A nanobody against an AbrB/MazE/SpoVT family DNA-binding domain-containing protein

The binder covers a largely helical surface on this Saprospiraceae bacterium protein, where glutamines and small or hydrophobic side chains lie beside a short strand and acidic loops. All structures and outcomes here are computed, with each verdict resting on how a predicted interface scores and none on measurement.

Target: MKLRTNKNSLRLRLSQKEVASFQQYGSIEECVNFSDQNSDCLRYSLIQADHEQISVTFINNHIRVYVPLAIASKWFADDQIGFDARILLKGEDYLYVLVEKDYQCLVDRPNEDESNNFPNPNAAKC

Starting nanobody: EVQLVESGGGVVQPGGSLRLSCVASRINFRRYMMAWYRQTPGNQRDWLATINPNGLTGYADSVKGRFTVSRDNAKNTVYLQMNSLRPEDTALYYCRDLVGRYWGQGTLVTVSS

Backbone model:
């Protein structure tokens, strides 16, 4: 599961196996180890939940993204690439959250070259 | 080939109850999310309820508190208990396997006086 952040955003990309695992087990988690100590790990999880809205917590080096079953059900059932939310903070500030399927790019794709900065990244891959 | 067979539909008075069943074949049912939808003529299918492999359930606001989804993995069956039925619940009801994207043929529920 790929974690990406740019400014005040979280973007999670799941492979086909990871989407299937998330569907089957109700959650999926990754850990980035910064040392041999178990506490020196950044965890990030995607979690099916009985919530009305997408929500995020960050407690004890653990990013938890909670996905309502209504949203998860639609995402599993449809050709929908991803889903997003804006989680309101102070004033007009928000955390942008994007969760999407990571379609494997088997060849170089000029339409998304590996950067968000190019003008037409319409591919469902990479 | 996956097959989903809904049953238990019928004609019922307002305030009545029905229990729908959906029997799945040729899938590893225990691993799959199962969902209920309904459709009125000329409209898209509306999501009603989902149950995941761990038994976590979720409901659309229109049916929350009146409908209950459950599953019996030994029988490869998902259920929808519908209570306090209203005329607007009249629809064709479908179950769905969300992994395989298969639909059943539906079972008709009519709520009328």
């Amino acid at each position: 599961m790929k974690l990406r952040t740019n400014k005040n955003s979280l973007r999670l990309r799941l492979s086909q196996k990871e989407v299937a695992s998330f569907q089957q087990y109700g959650s999926i988690e990754e850990c980035v180890n910064f040392s041999d100590q178990n506490s020196d790990c950044l965890r990030y999880s995607l979690i099916q939940a009985d919530h009305e809205q997408i929500s995020v917590t960050f407690i004890n080096n653990h990013i938890r993204v909670y996905v309502p079953l209504a949203i998860a059900s639609k995402w599993f059932a449809d050709d929908q690439i991803g889903f997003d939310a804006r989680i309101l903070l102070k004033g007009e500030d928000y955390l942008y959250v994007l969760v999407e399927k990571d379609y494997q790019c088997l060849v170089d794709r000029p339409n998304e070259d590996e950067s968000n900065n190019f003008p037409n990244p319409n591919a469902a891959k990479c | 080939e996956v097959q989903l067979v809904e049953s238990g539909g019928g004609v019922v008075q307002p305030g009545g109850s029905l229990r729908l069943s959906c029997v799945a074949s040729r899938i590893n049912f225990r691993r799959y999310m199962m969902a209920w939808y309904r459709q009125t003529p000329g409209n898209q299918r509306d999501w009603l309820a989902t149950i995941n492999p761990n038994g976590l359930t979720g409901y659309a606001d229109s049916v929350k508190g009146r409908f209950t989804v459950s599953r019996d993995n030994a029988k490869n069956t998902v259920y929808l208990q519908m209570n306090s039925l209203r005329p607007e619940d009249t629809a064709l009801y479908y179950c769905r396997d969300l992994v395989g994207r298969y639909w059943g043929q539906g079972t008709l529920v009519t709520v009328s006086s």

Numbering runs sequentially along each chain, without an antibody scheme. Every mutation is in the binder, and each mutant is compared with the reference, the best design up to that point.

V99Y changes a CDR3 valine that rests against the target's Gln23. The predicted effect is positive, and the mutant becomes the reference. Tyr99 reaches both Gln23 and Gln24, while the binder's Arg31 and Arg101 gain hydrogen bonds to the target's Tyr25 and Phe76 backbone, respectively. The broad ring probably covers the glutamines better than valine can.

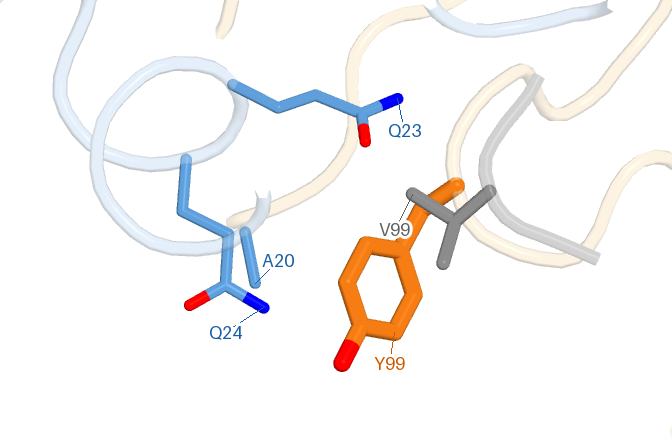
V99Y beside target Ala20, Gln23 and Gln24, with the old side chain gray, the new one orange and target residues blue. Dashes in these pictures mark polar contacts in a single prediction; the text goes by what most predictions agree on, which may be fewer bonds.

L98W alters the neighboring leucine, which lies against the target's Ser73 and hydrogen-bonds through its backbone to Gln23. This mutant is far inferior by the score. No reliable binding arrangement emerges, perhaps because the indole is too large to fit against the target helix.

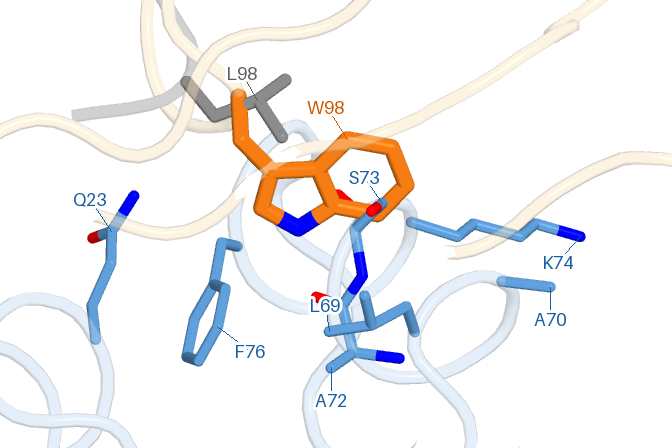
L98W overlaid on the reference pose, near target Gln23, Ser73 and Phe76.

In CDR1, M33W replaces a methionine touching the target's Gln23, Gln48 and Phe76. The predicted effect is strongly negative, and the binder's placement becomes uncertain. A flexible methionine can thread between these residues, where a rigid double ring probably cannot.

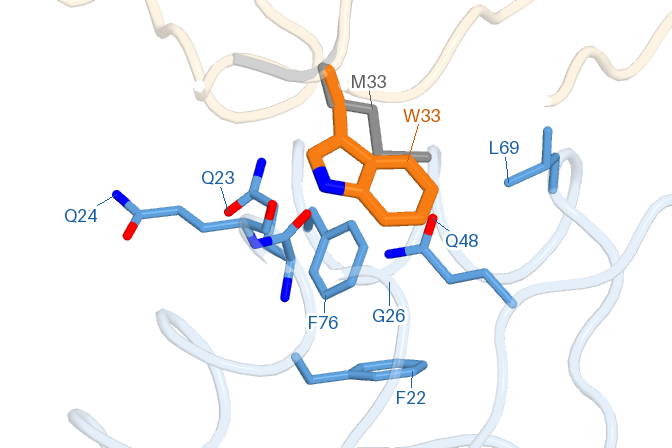
M33W overlaid on the reference pose, among target Gln23, Gln48 and Phe76.

N52H swaps out the CDR2 asparagine that hydrogen-bonds to the target's Gln48. By the score, the result is much inferior, with no dependable model of the complex. Histidine can also form hydrogen bonds, but its ring may not match the reach and angle of the small amide.

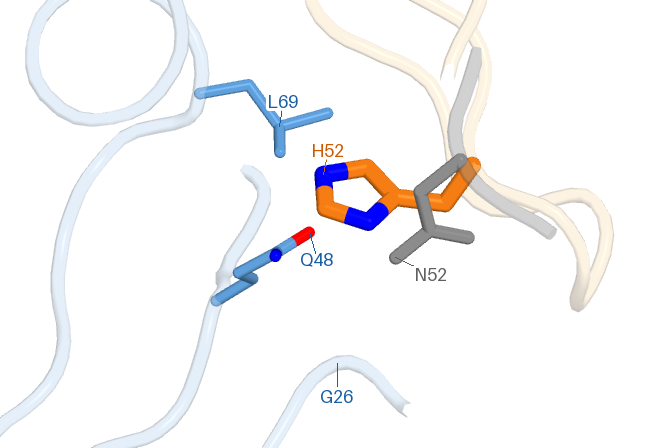
N52H overlaid on the reference pose, near target Gly26, Gln48 and Leu69.

R96G removes a CDR3 side chain that only grazes the target's Ala77 in the reference. The predicted effect is sharply negative, and the binder has no well-defined position. So slight a contact does not explain this; the arginine may support the loop, or glycine may leave it too flexible.

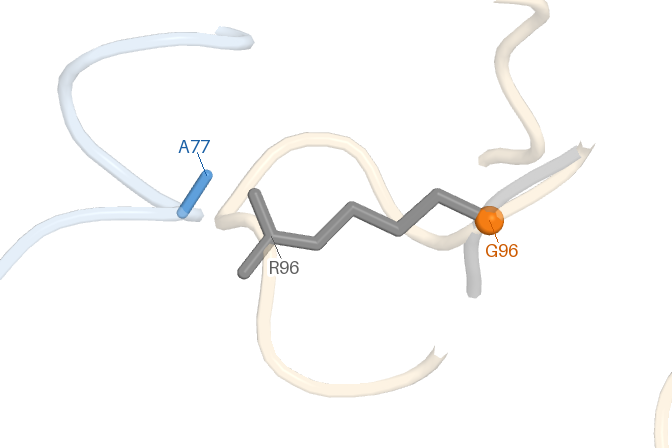
R96G overlaid on the reference pose, beside target Ala77.

L98F returns to the leucine that meets the target's Ser73 and Gln23. The mutant proves far inferior by the score, again without a trustworthy docking. Both aromatic replacements fare poorly, suggesting that this space suits a smaller aliphatic side chain.

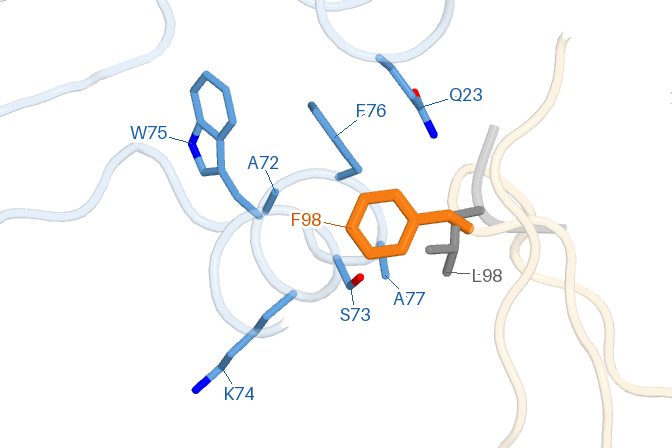
L98F overlaid on the reference pose, near target Gln23, Ser73, Phe76 and Ala77.

N54R lengthens a CDR2 residue that hydrogen-bonds to the backbone of the target's Tyr25. This mutant is superior by the score and takes over as the reference. Arg54 keeps the bond and also lies against Tyr25, so its long side chain plausibly adds useful contact. Elsewhere, the binder's Arg96 gains a hydrogen bond to the target's Ala77 backbone, while the bonds from binder Arg31 to Tyr25 and from binder Leu98 to Gln23 disappear.

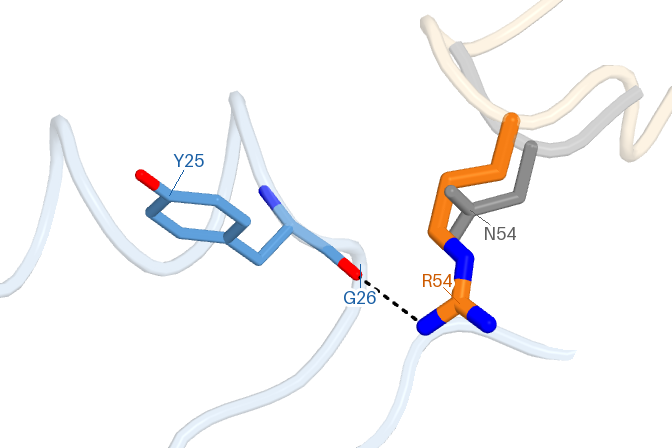
N54R beside target Tyr25 and Gly26.

P53T replaces the adjacent proline, which sits against the target's Gln24. Here the predicted effect is positive, and the reference now carries V99Y+N54R+P53T. Thr53 preserves the contact and adds a hydrogen bond to the Gln24 backbone, although the binder's Leu56 loses touch with the target's Gln48. Threonine is similarly compact but can donate hydrogen bonds, as proline cannot, which likely accounts for the gain.

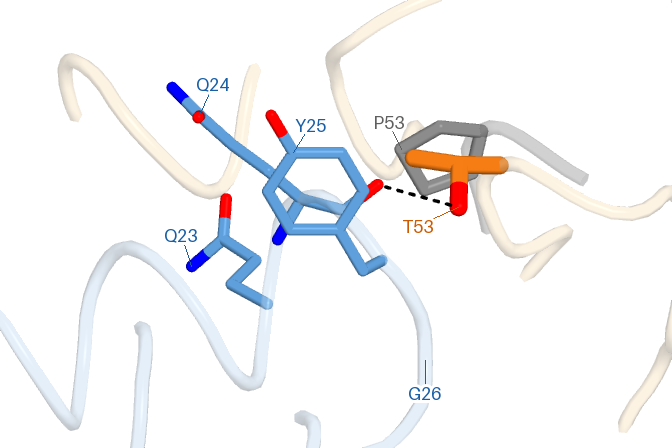
P53T beside target Gln23, Gln24, Tyr25 and Gly26.

L56V shortens a CDR2 leucine nestled against the target's Ala49, Asp50 and Leu69. The score marks it as far inferior. Valine touches the same residues, but in CDR3, Tyr99 loses its backbone hydrogen bond to the target's Gln23 and Arg101 its contact with Ala77. The shorter side chain may make the whole binder settle differently.

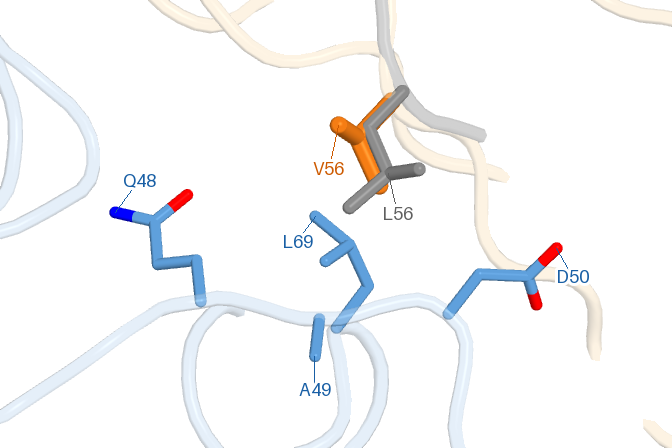
L56V among target Gln48, Ala49, Asp50 and Leu69.

T57Y puts a ring in place of a threonine that merely brushes the target's Asp50 and Leu69. Its predicted effect is strongly negative. Tyrosine makes no closer contact, and although the binder's Asn52 now meets Leu69, its Leu56 loses both Asp50 and Leu69. The added bulk seems to disturb the neighboring leucine.

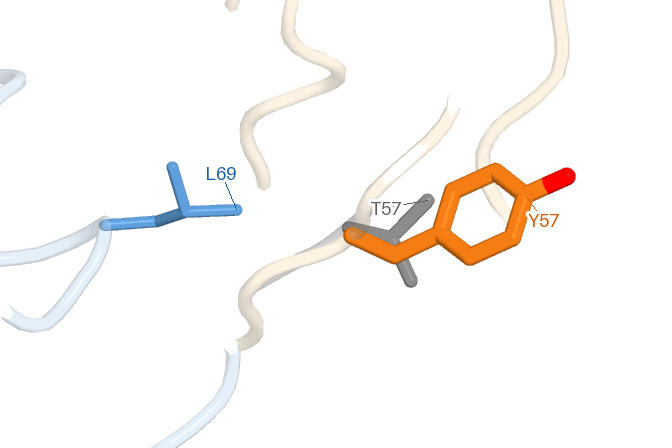
T57Y near target Leu69.

L56F enlarges the leucine that contacts the target's Ala49, Asp50 and Leu69. The mutant is much inferior by the score and yields no credible complex. Taken with valine, this suggests that leucine's length and shape matter beyond its hydrophobicity.

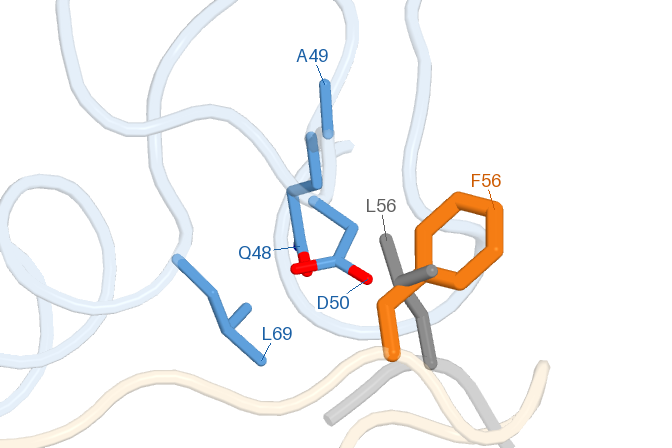
L56F overlaid on the reference pose, among target Gln48, Ala49, Asp50 and Leu69.

T57F again changes the threonine at the fringe of the target's Asp50 and Leu69. The predicted effect is negative, though less so than with tyrosine. The ring hardly engages the target, the binder's Asn52 again meets Leu69, and its Leu56 comes away from Ala49, Asp50 and Leu69. Both aromatics appear to unseat Leu56, but the contacts do not explain why phenylalanine costs less.

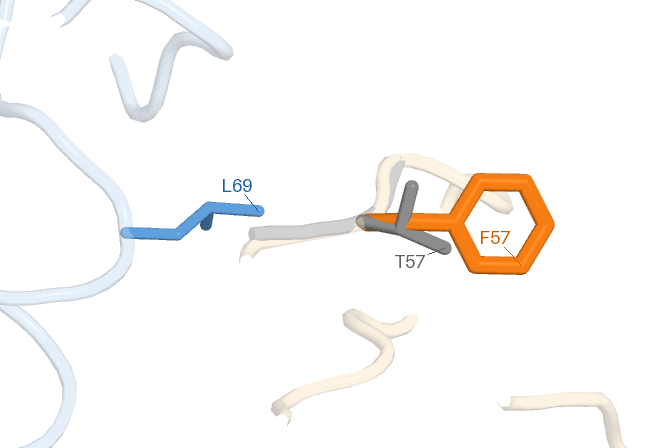
T57F near target Leu69.

G58K adds a long, charged side chain to a CDR2 glycine in glancing contact with the target's Leu69. By the score it is far inferior, and the model finds no convincing placement. There may be little room here, or the loop may need glycine's backbone freedom.

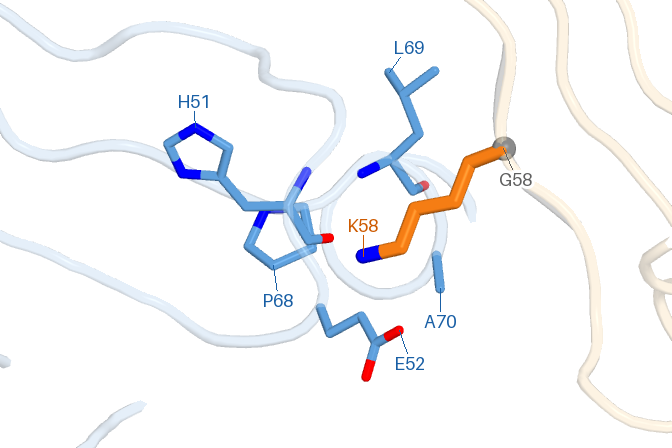
G58K overlaid on the reference pose, near target Glu52, Leu69 and Ala70.

T53F replaces the threonine that touches the target's Gln24 and hydrogen-bonds to its backbone. A large negative effect is predicted. Phe53 contacts Gln24 and Tyr25 but loses the bond. In the binder's CDR3, Tyr99 loses its backbone bond to Gln23, and Arg101 loses both its contact with Ala77 and its bond to the Asp78 backbone. Proline also lacks the bond to Gln24, so the ring's bulk probably adds to the damage by shifting the binder.

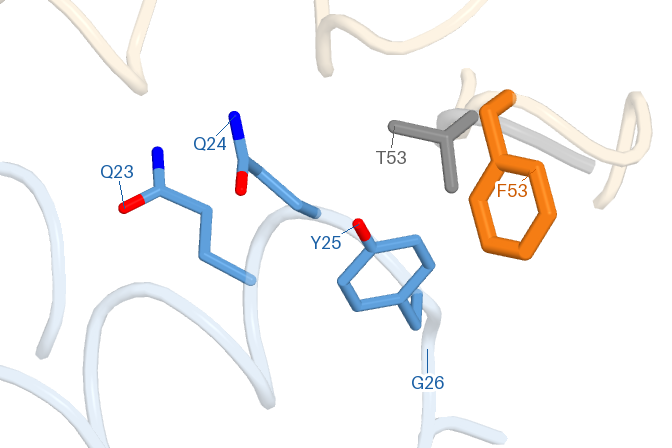
T53F beside target Gln23, Gln24, Tyr25 and Gly26.

R31K exchanges a CDR1 arginine that lightly touches the target's Gln24. The predicted effect is neutral, and the reference keeps its arginine. Lysine lies more closely against Gln24 without apparent benefit, suggesting that either long, basic side chain serves at this edge.

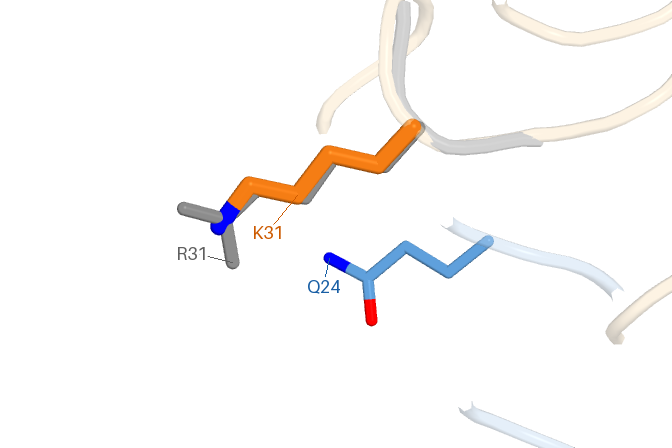
R31K beside target Gln24.

M33I puts a branched side chain in place of the methionine between the target's Gln23, Gln48 and Phe76. It scores as far inferior, leaving the binding arrangement unresolved. Since tryptophan also fares poorly, the site probably favors methionine's slender, flexible reach.

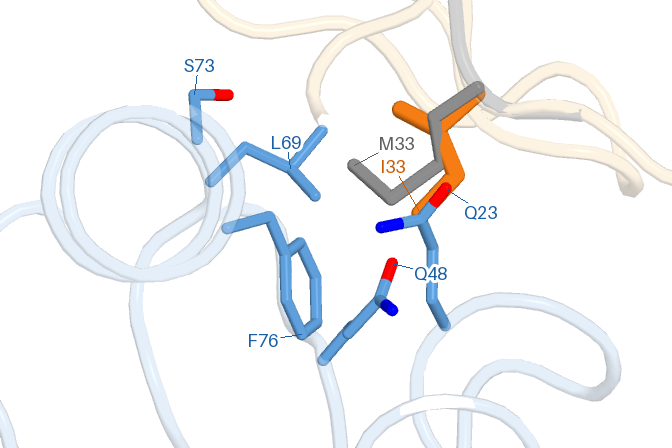
M33I overlaid on the reference pose, among target Gln23, Gln48 and Phe76.

Y99F removes the hydroxyl from the tyrosine that now lies against the target's Ala20 and Gln23, with a backbone hydrogen bond to Gln23. The predicted effect is negative. Phenylalanine retains all these contacts, so they do not explain the drop; the hydroxyl may simply suit these polar surroundings.

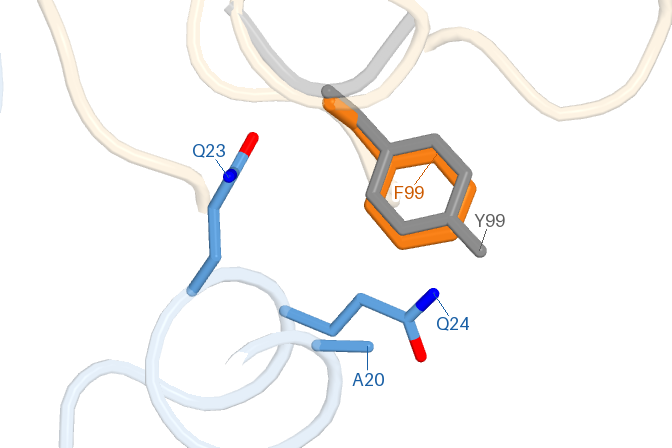
Y99F beside target Ala20, Gln23 and Gln24.

The best design overall is V99Y+N54R+P53T, far superior to the start by the score and with a confidently predicted interface.

Final nanobody: EVQLVESGGGVVQPGGSLRLSCVASRINFRRYMMAWYRQTPGNQRDWLATINTRGLTGYADSVKGRFTVSRDNAKNTVYLQMNSLRPEDTALYYCRDLYGRYWGQGTLVTVSS

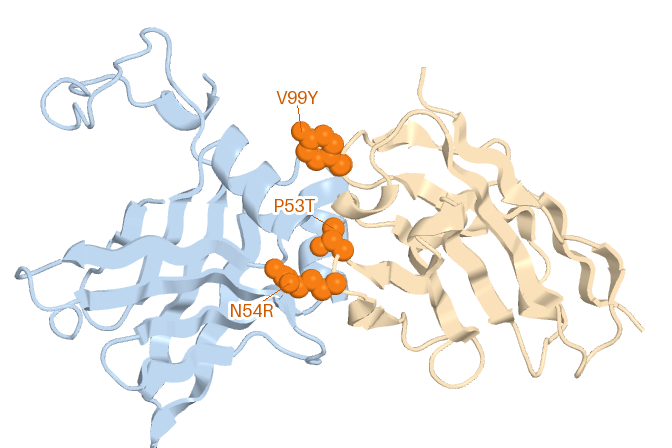
The final complex, with the target pale blue, the binder pale orange and side chains that differ from the start as orange spheres.

The predictions favor a binder that holds the target's Ala20 to Tyr25 stretch with tyrosine at position 99, a compact hydrogen-bond donor such as threonine at 53, and arginine at 54. The last two engage the target's backbone at Gln24 and Tyr25. In the center, they favor keeping the binder's Met33 against Gln23, Gln48 and Phe76, its Asn52 bonded to Gln48, its Leu56 against Ala49, Asp50 and Leu69, and its Leu98 against Ser73 and Ala77. Arg96 and Gly58 also appear worth keeping in the binder, while its position 31 accepts arginine or lysine.

Other modelled contacts are untested by mutation: binder Trp47 and Thr50 meet the target's Ser73, binder Lys64 forms a salt bridge with Glu52, and binder Arg101 forms one with Asp79, although it lies near the target's like-charged Lys101. The predictions argue against aromatic rings at binder positions 33, 52, 53, 56, 57 and 98, and against shorter, beta-branched replacements at 33 and 56. They favor preserving the fit of the center and adding contact along the target's Gln23 to Tyr25 edge.